# Side-chain swaps in a minibinder for ribosomal protein uS2

Our target is small ribosomal subunit protein uS2 from Dictyoglomus thermophilum.

Target sequence: MAHILMKQLLEAGVHFGHQTKRWCPKMKEYIFSERNGIHIIDLQKTLVKLEEAYEFAKEQAKEGKTFLFVGTKKQAQQTIEEEAKRCGAFYVNQRWLGGMLTNFTTIKSRIDYMVKLEELKNNGYFEKLPKKQANRLNRELEKLVKVFDGLRGIEKLPDVLYIVDPKREEIAVKEANKLGIPIIAIVDTNCDPELITYPIPGNDDAIRSIKLITSKIADAILEGKDLREKEADLQLKDEDLQSEIS

Starting binder: NIEEELKEVRKEFYELSDKILEIYEKMEKGGFTKESRKEFVRLFIQQHKAWQLMEKLEEELAQ

A model of the two together, with the target as the first chain:
Amino acid sequence: MAHILMKQLLEAGVHFGHQTKRWCPKMKEYIFSERNGIHIIDLQKTLVKLEEAYEFAKEQAKEGKTFLFVGTKKQAQQTIEEEAKRCGAFYVNQRWLGGMLTNFTTIKSRIDYMVKLEELKNNGYFEKLPKKQANRLNRELEKLVKVFDGLRGIEKLPDVLYIVDPKREEIAVKEANKLGIPIIAIVDTNCDPELITYPIPGNDDAIRSIKLITSKIADAILEGKDLREKEADLQLKDEDLQSEIS
Amino acid sequence: NIEEELKEVRKEFYELSDKILEIYEKMEKGGFTKESRKEFVRLFIQQHKAWQLMEKLEEELAQ
Repeated sequence: MAHILMKQLLEAGVHFGHQTKRWCPKMKEYIFSERNGIHIIDLQKTLVKLEEAYEFAKEQAKEGKTFLFVGTKKQAQQTIEEEAKRCGAFYVNQRWLGGMLTNFTTIKSRIDYMVKLEELKNNGYFEKLPKKQANRLNRELEKLVKVFDGLRGIEKLPDVLYIVDPKREEIAVKEANKLGIPIIAIVDTNCDPELITYPIPGNDDAIRSIKLITSKIADAILEGKDLREKEADLQLKDEDLQSEIS
Repeated sequence: NIEEELKEVRKEFYELSDKILEIYEKMEKGGFTKESRKEFVRLFIQQHKAWQLMEKLEEELAQ
């Protein structure tokens, strides 16, 4: 496991940090060295931190907890959507709106409105409207879907955030920390790791690096869900046996 | 041509990655020495150059 994972980390370029002038000094413990104006991220520490984040995500998923994947940079957008869908997490990959967590009641109402507009469109209601009105509602729906597509079905605040590039997503980080929501994040050399509950030191600019780390967290969530399902099945078999004996 | 150059630089990148992995394996067994640190940095510089060229060539093929 560890040797194969280290090989994957090296091949994904996870250790290629940002330019040395843009670094956060608090990342010093995760930096192996500096050469040619870039920091070398210490992959031995990345491996330890990725395993810690993996186990946390697995245990949270086993407990039935919900996840929100966040990554709005172009290099992350596709991976965030694909891996969130694969593991059954919510996601935000286009734009983070201030208040998505700290003003969740308002955000939930916008999501509900989006779903209502979709129902009206699918039921043929837009065809009954004047053309100008129908076009306006379609444009509004398109804007809502662009931002809220990954939040369909959310009923409560997510229990855990996964973030690619917390410096870029600083508003999401601030909101989660205000609410006490733990954060798993890829932290490059320009990020403040003290703001992150489970920092994973790594390259947050390369698609290969983002995909490798994100897919491992999604795998952990799927493993936790599988364990939860197996325990529920055993519980039901025990209850069925007990009821028949009595 | 670009496809052949990309294939060659990818091979170099993965070979350098394997050499760096060997250094990590030695560090686990015998700790980190001044010599192994210098070799790691030397390999890292070569690997980073190959990575940058790979990204450039991949962008050119996507155009």

Every structure and binding outcome here is computed, not measured.

## L21D/F32V

For the L21D/F32V mutant, predicted affinity declines. On the binder's first helix, L21 lies against target M6, K7 and L10, whereas aspartate reaches only L10. Binder F32, in the loop, meets the target's own F32, and valine lets go, although binder M27 moves in. Both swaps remove hydrophobic surface, so either could be responsible. The starting binder remains our working design.

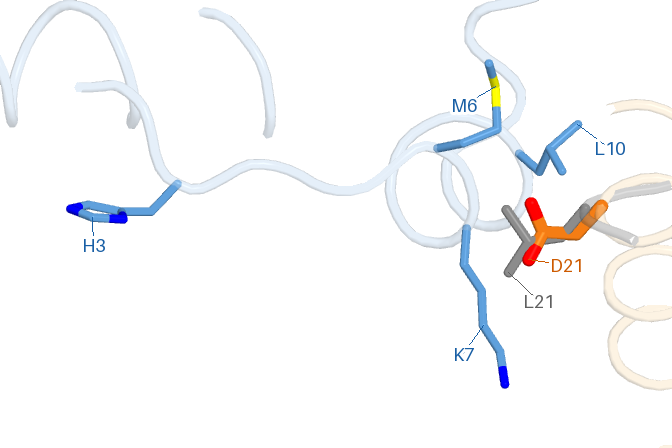
L21D beside target M6, K7 and L10, with the old side chain gray, the new one orange and target residues blue. In every panel, a dashed line is a polar contact in that particular model; the discussion ignores those that don't recur across predictions.

## I20A/F44H/W51F

Next is I20A/F44H/W51F, and the computed effect on binding is unfavorable. Binder positions 20 and 51 keep their partners. On the second helix, however, F44 nestles among target H15, F16, I38 and I40, and histidine retains only F16 and I40. Binder V41 and I45 also lose target R35. A polar ring in a largely greasy patch is my suspect, though nothing isolates it.

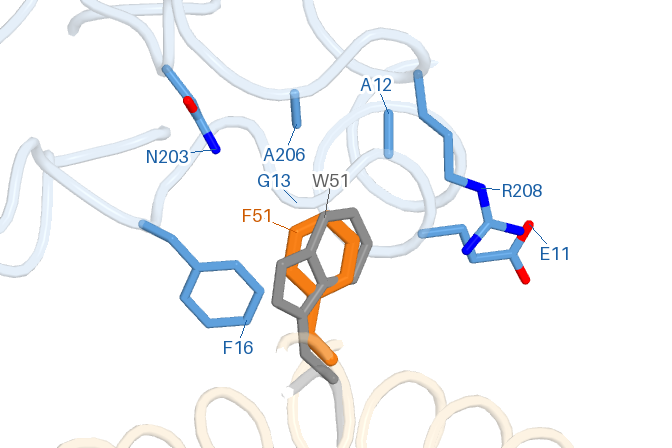
W51F with target A12, G13, F16, A206 and R208.

## V41F/F44I

If we apply V41F/F44I, binding is predicted to stay about flat. Isoleucine at binder position 44 touches only target I40, while phenylalanine at 41 extends that position's reach from target R35 to F32 and S33 as well. One gain may offset the other loss, or staying hydrophobic at 44 may be enough. We keep neither swap.

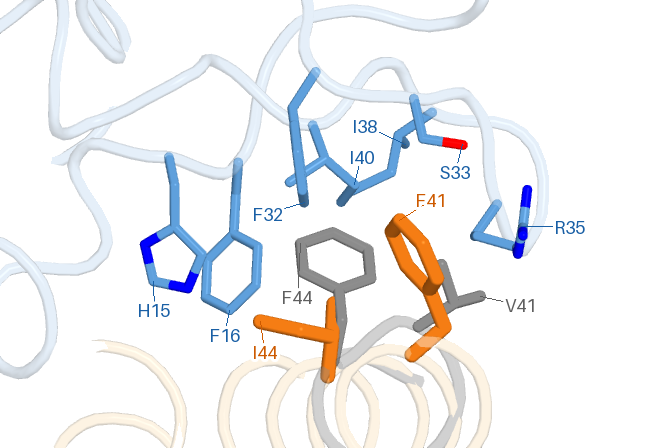
F44I and V41F near target H15, F16, F32, S33, R35 and I40.

## E25D/V41I/W51F

Now consider E25D/V41I/W51F: modelled binding improves. Binder E25 only grazes target H3, but the shorter aspartate hydrogen-bonds to it. Isoleucine at 41 keeps target R35 and adds F32. The smaller ring at 51 holds target G13, F16 and A206, giving up A12 and R208 in this model, while binder M54 picks up R208.

The new hydrogen bond and the extra hydrophobic contact are both plausible contributors. All three swaps enter the working design.

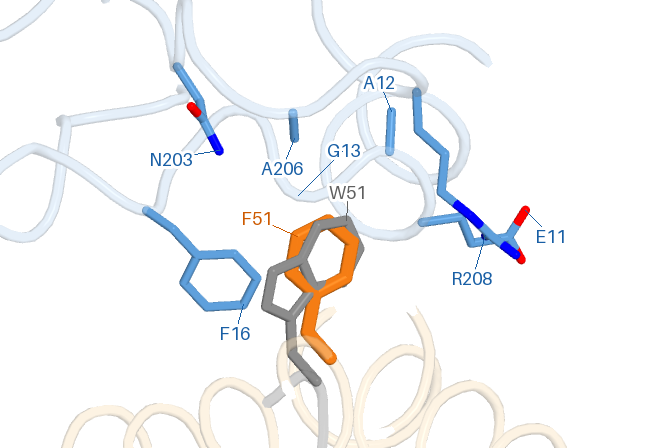
W51F among target A12, G13, F16, A206 and R208.

## S17V/Q47H

In binding terms, the S17V/Q47H mutant is predicted to be improved. Binder S17 hardly reaches target L10 and E11, and valine settles against both. At 47, histidine preserves glutamine's hydrogen bond to target H15 and its contact with F16. It also rests against L10 and H15 and hydrogen-bonds to the L10 backbone.

Binder D18 loses a salt bridge to target K7, but also an awkward approach to the like-charged E11. Closer packing around L10 may explain the gain, and we carry both swaps forward.

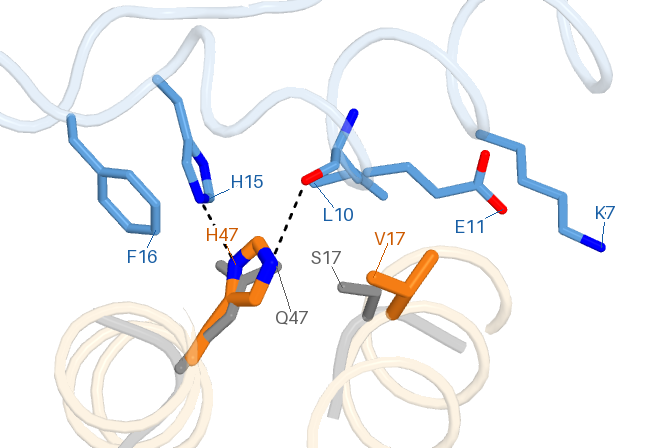
Q47H and S17V around target L10, E11, H15 and F16.

## I23L/E28F

As a result of I23L/E28F, much of the predicted affinity is lost. Neither original residue, both on the binder's first helix, holds on to the target. Leucine doesn't either, and phenylalanine merely brushes target Q44. Binder D18 even regains its salt bridge to target K7. These contacts don't explain the drop.

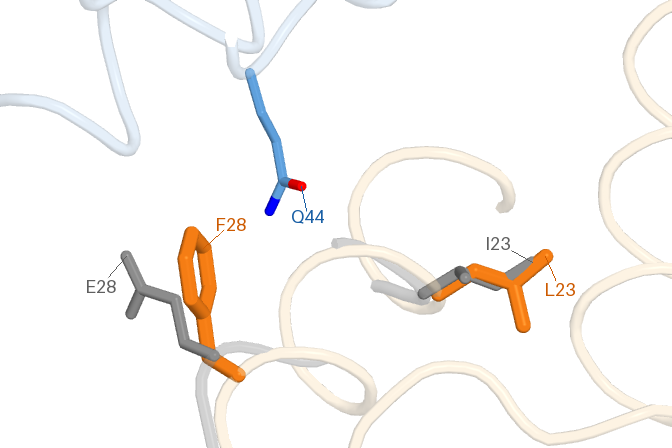
E28F and I23L, shown with target Q44.

## I20E/R42A

For I20E/R42A, computed affinity holds roughly steady. Glutamate at binder position 20 still leans on target L10, presumably through its methylene groups, and position 42 stays clear of the target. Nearby, binder F40 trades target I40 for H15, and binder H47 loses its hydrogen bond to H15. The interface seems to tolerate this, but our working design stays as it is.

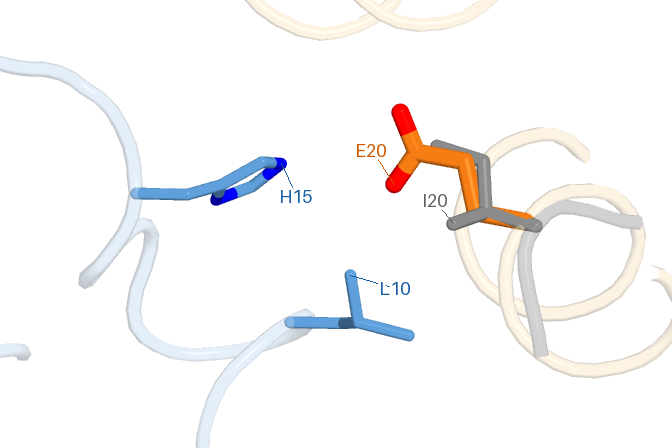
I20E next to target L10 and H15.

## E28F/F44H

With E28F/F44H, the predicted effect is strongly unfavorable. Binder F28 now rests on target Q44. Histidine at 44 keeps target H15 and I40 but loses F16 and I38, and the neighboring binder residues F40 and H47 shed contacts too. That suggests a loosened hydrophobic center. Both swaps have already appeared in weaker mutants, so we cannot divide the blame.

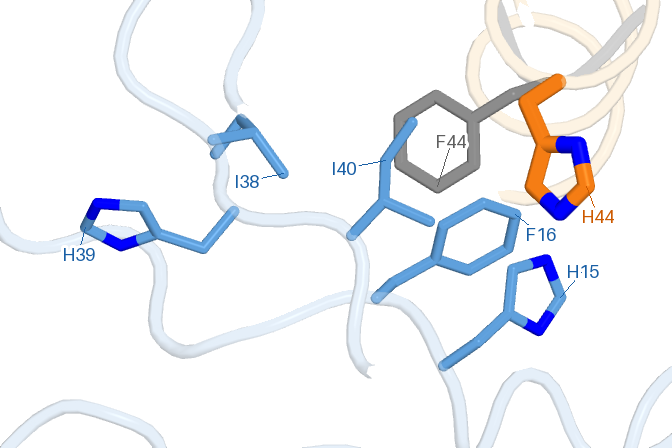
F44H facing target H15, F16, I38 and I40.

## D25H/F40L

Apply D25H/F40L, and binding is expected to go down sharply. Histidine at binder position 25 forfeits the hydrogen bond to target H3, and binder L21 loses H3 too. Binder F40 spans target F32 and I40, but leucine reaches only F32. Meanwhile, binder F44 exchanges target F16 for F32. So we have probably disturbed both a polar anchor and the central packing.

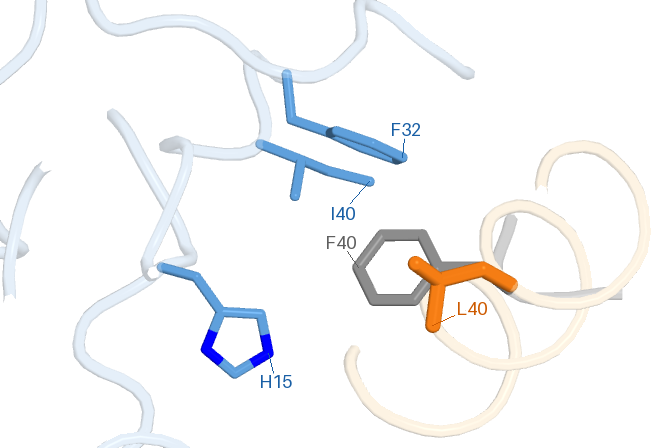
F40L alongside target H15, F32 and I40.

## K29R/F44H/Q52T

Turning to K29R/F44H/Q52T, modelled binding worsens greatly. Binder positions 29 and 52 make no lasting target contact before or after. Histidine at 44 again lacks target F16 and I38, and binder H47 loses its side-chain contact with target L10 and its hydrogen bond to H15. As the only swap directly at the interface, F44H is the likeliest cause.

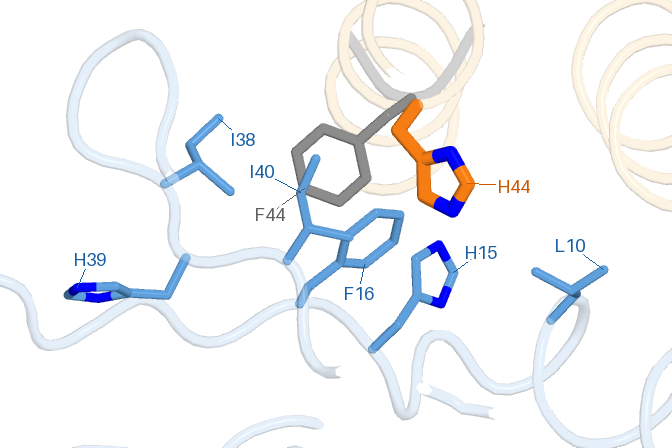
F44H with target L10, H15, F16, I38 and I40.

## V17I/F44E

The V17I/F44E mutant's predicted binding is impaired. Isoleucine at binder position 17 meets target L10 and E11, just as valine does. Glutamate at 44 hydrogen-bonds to target H15, while binder H47 loses its bond to that residue. The glutamate also abandons target F16, I38 and I40. I infer that a hydrogen bond is poor compensation for leaving this hydrophobic surface uncovered.

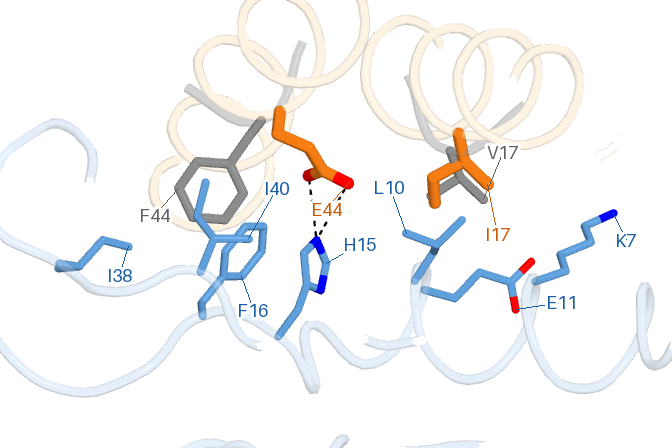
F44E and V17I near target L10, E11, H15, F16, I38 and I40.

## V17T/F40L

With V17T/F40L, some computed affinity is lost. Threonine is shaped like valine but replaces a methyl with a hydroxyl, and at binder position 17 it keeps target L10 while dropping E11. Leucine at 40 again misses target I40, and binder F44 again shifts from target F16 to F32. Seeing that shift twice points toward F40L, although the more polar residue at 17 may cost something too.

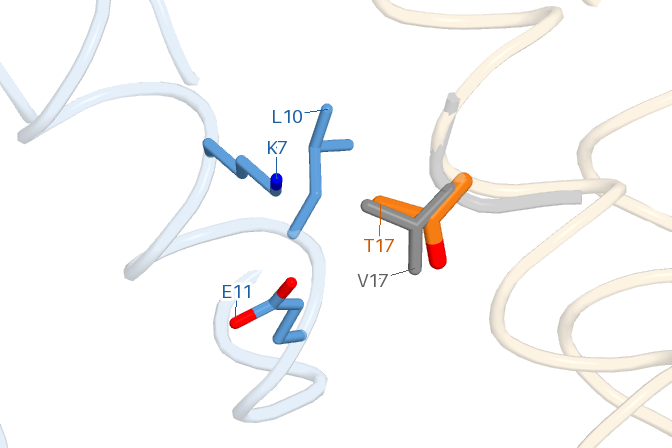
V17T beside target K7, L10 and E11.

## H47Q/F51W

For H47Q/F51W, which restores two starting residues, predicted affinity holds about steady. Glutamine at binder position 47 makes both hydrogen bonds, to target H15 and the L10 backbone, though with less packing. At 51, either ring touches target A12, G13, F16, A206 and R208 in this comparison.

Unless the two swaps cancel, the earlier gains probably owe more to positions 17, 25 or 41. The working design keeps H47 and F51.

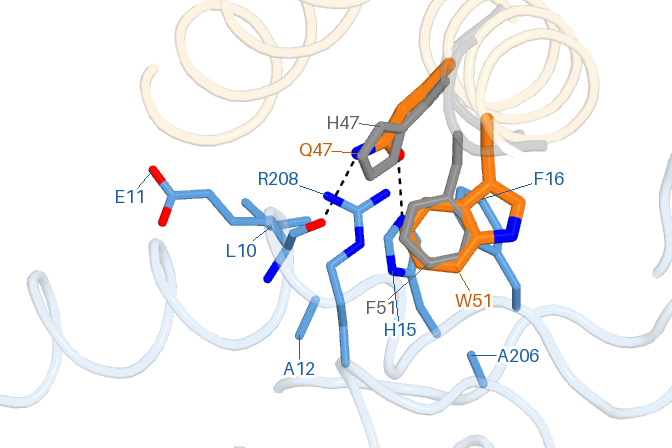
F51W and H47Q with target L10, A12, H15, F16, A206 and R208.

## I20E/K38E/Q52T

The modelled effect of I20E/K38E/Q52T is essentially neutral. Binder E20 maintains contact with target L10, and position 52 remains out of reach. On the second helix, E38 forms a new salt bridge with target R35, while binder F40 loses target I40 and binder H47 its hydrogen bond to target H15. The bridge may be offset by those losses, or weakened by exposure to water. We leave these swaps behind.

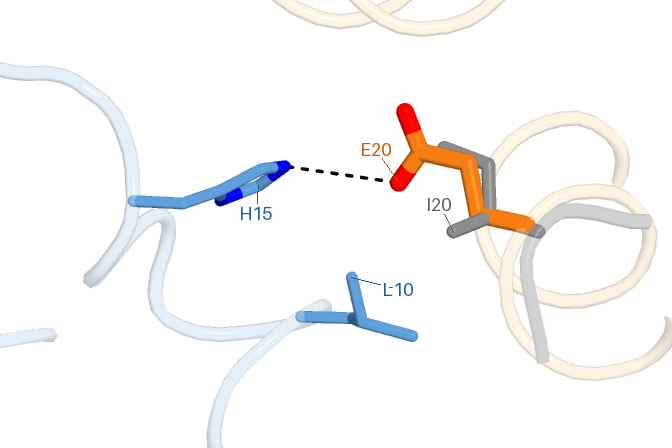
I20E in the neighborhood of target L10 and H15.

## I20E/E28F/K29R

If we introduce I20E/E28F/K29R, binding is predicted to go down. Binder E20 stays on target L10 and adds a hydrogen bond to H15, but binder H47 loses its hold on that same L10. Binder F28 skims target Q44, and R29 finds no partner. Since I20E appears in two neutral mutants and E28F only in weaker ones, I suspect E28F, though its own contacts offer no clear reason.

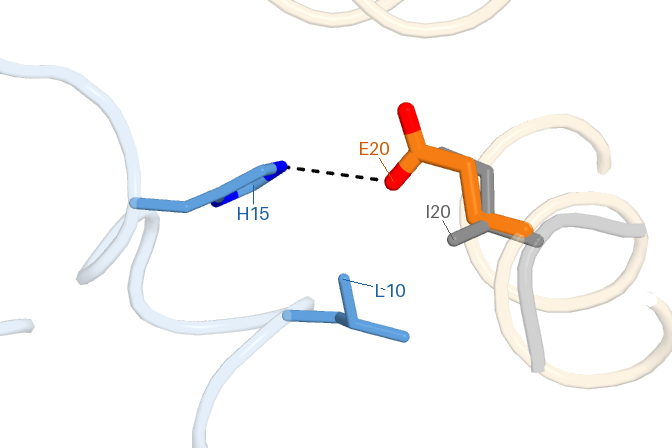
I20E shown against target L10 and H15.

## What this target wants

The best design overall carries S17V/E25D/V41I/Q47H/W51F. Its modelled interface is confident, and it is predicted to bind far better than the starting binder.

Final binder: NIEEELKEVRKEFYELVDKILEIYDKMEKGGFTKESRKEFIRLFIQHHKAFQLMEKLEEELAQ

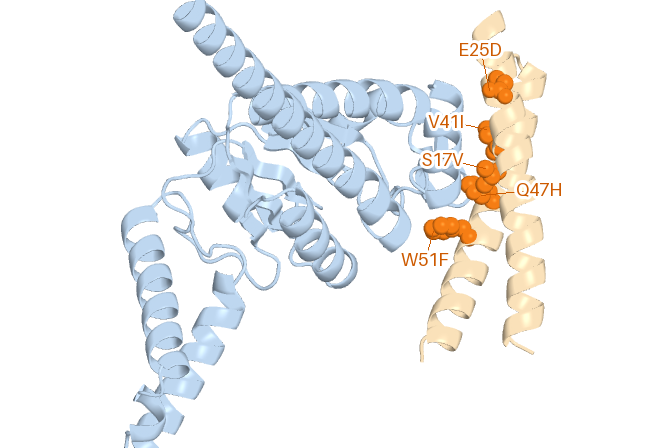
The final complex, with the target pale blue, the binder pale orange and side chains that differ from the start as orange spheres.

The predictions favor a hydrophobic center on the binder's second helix: F44 against target H15, F16, I38 and I40, supported by F40 and I41 around target F32. Position 47 suits a hydrogen-bonding side chain, histidine or glutamine, and 51 an aromatic ring over target G13, F16 and A206.

On the first helix, they favor valine at 17 and leucine at 21, both covering target L10, with aspartate at 25 to bond to target H3. Position 20 tolerates glutamate.

They argue against histidine or glutamate at 44, leucine at 40, phenylalanine at 28 and perhaps aspartate at 21, although each was tried only alongside other swaps. Across these models, a new polar contact helps little when hydrophobic packing is lost along the way.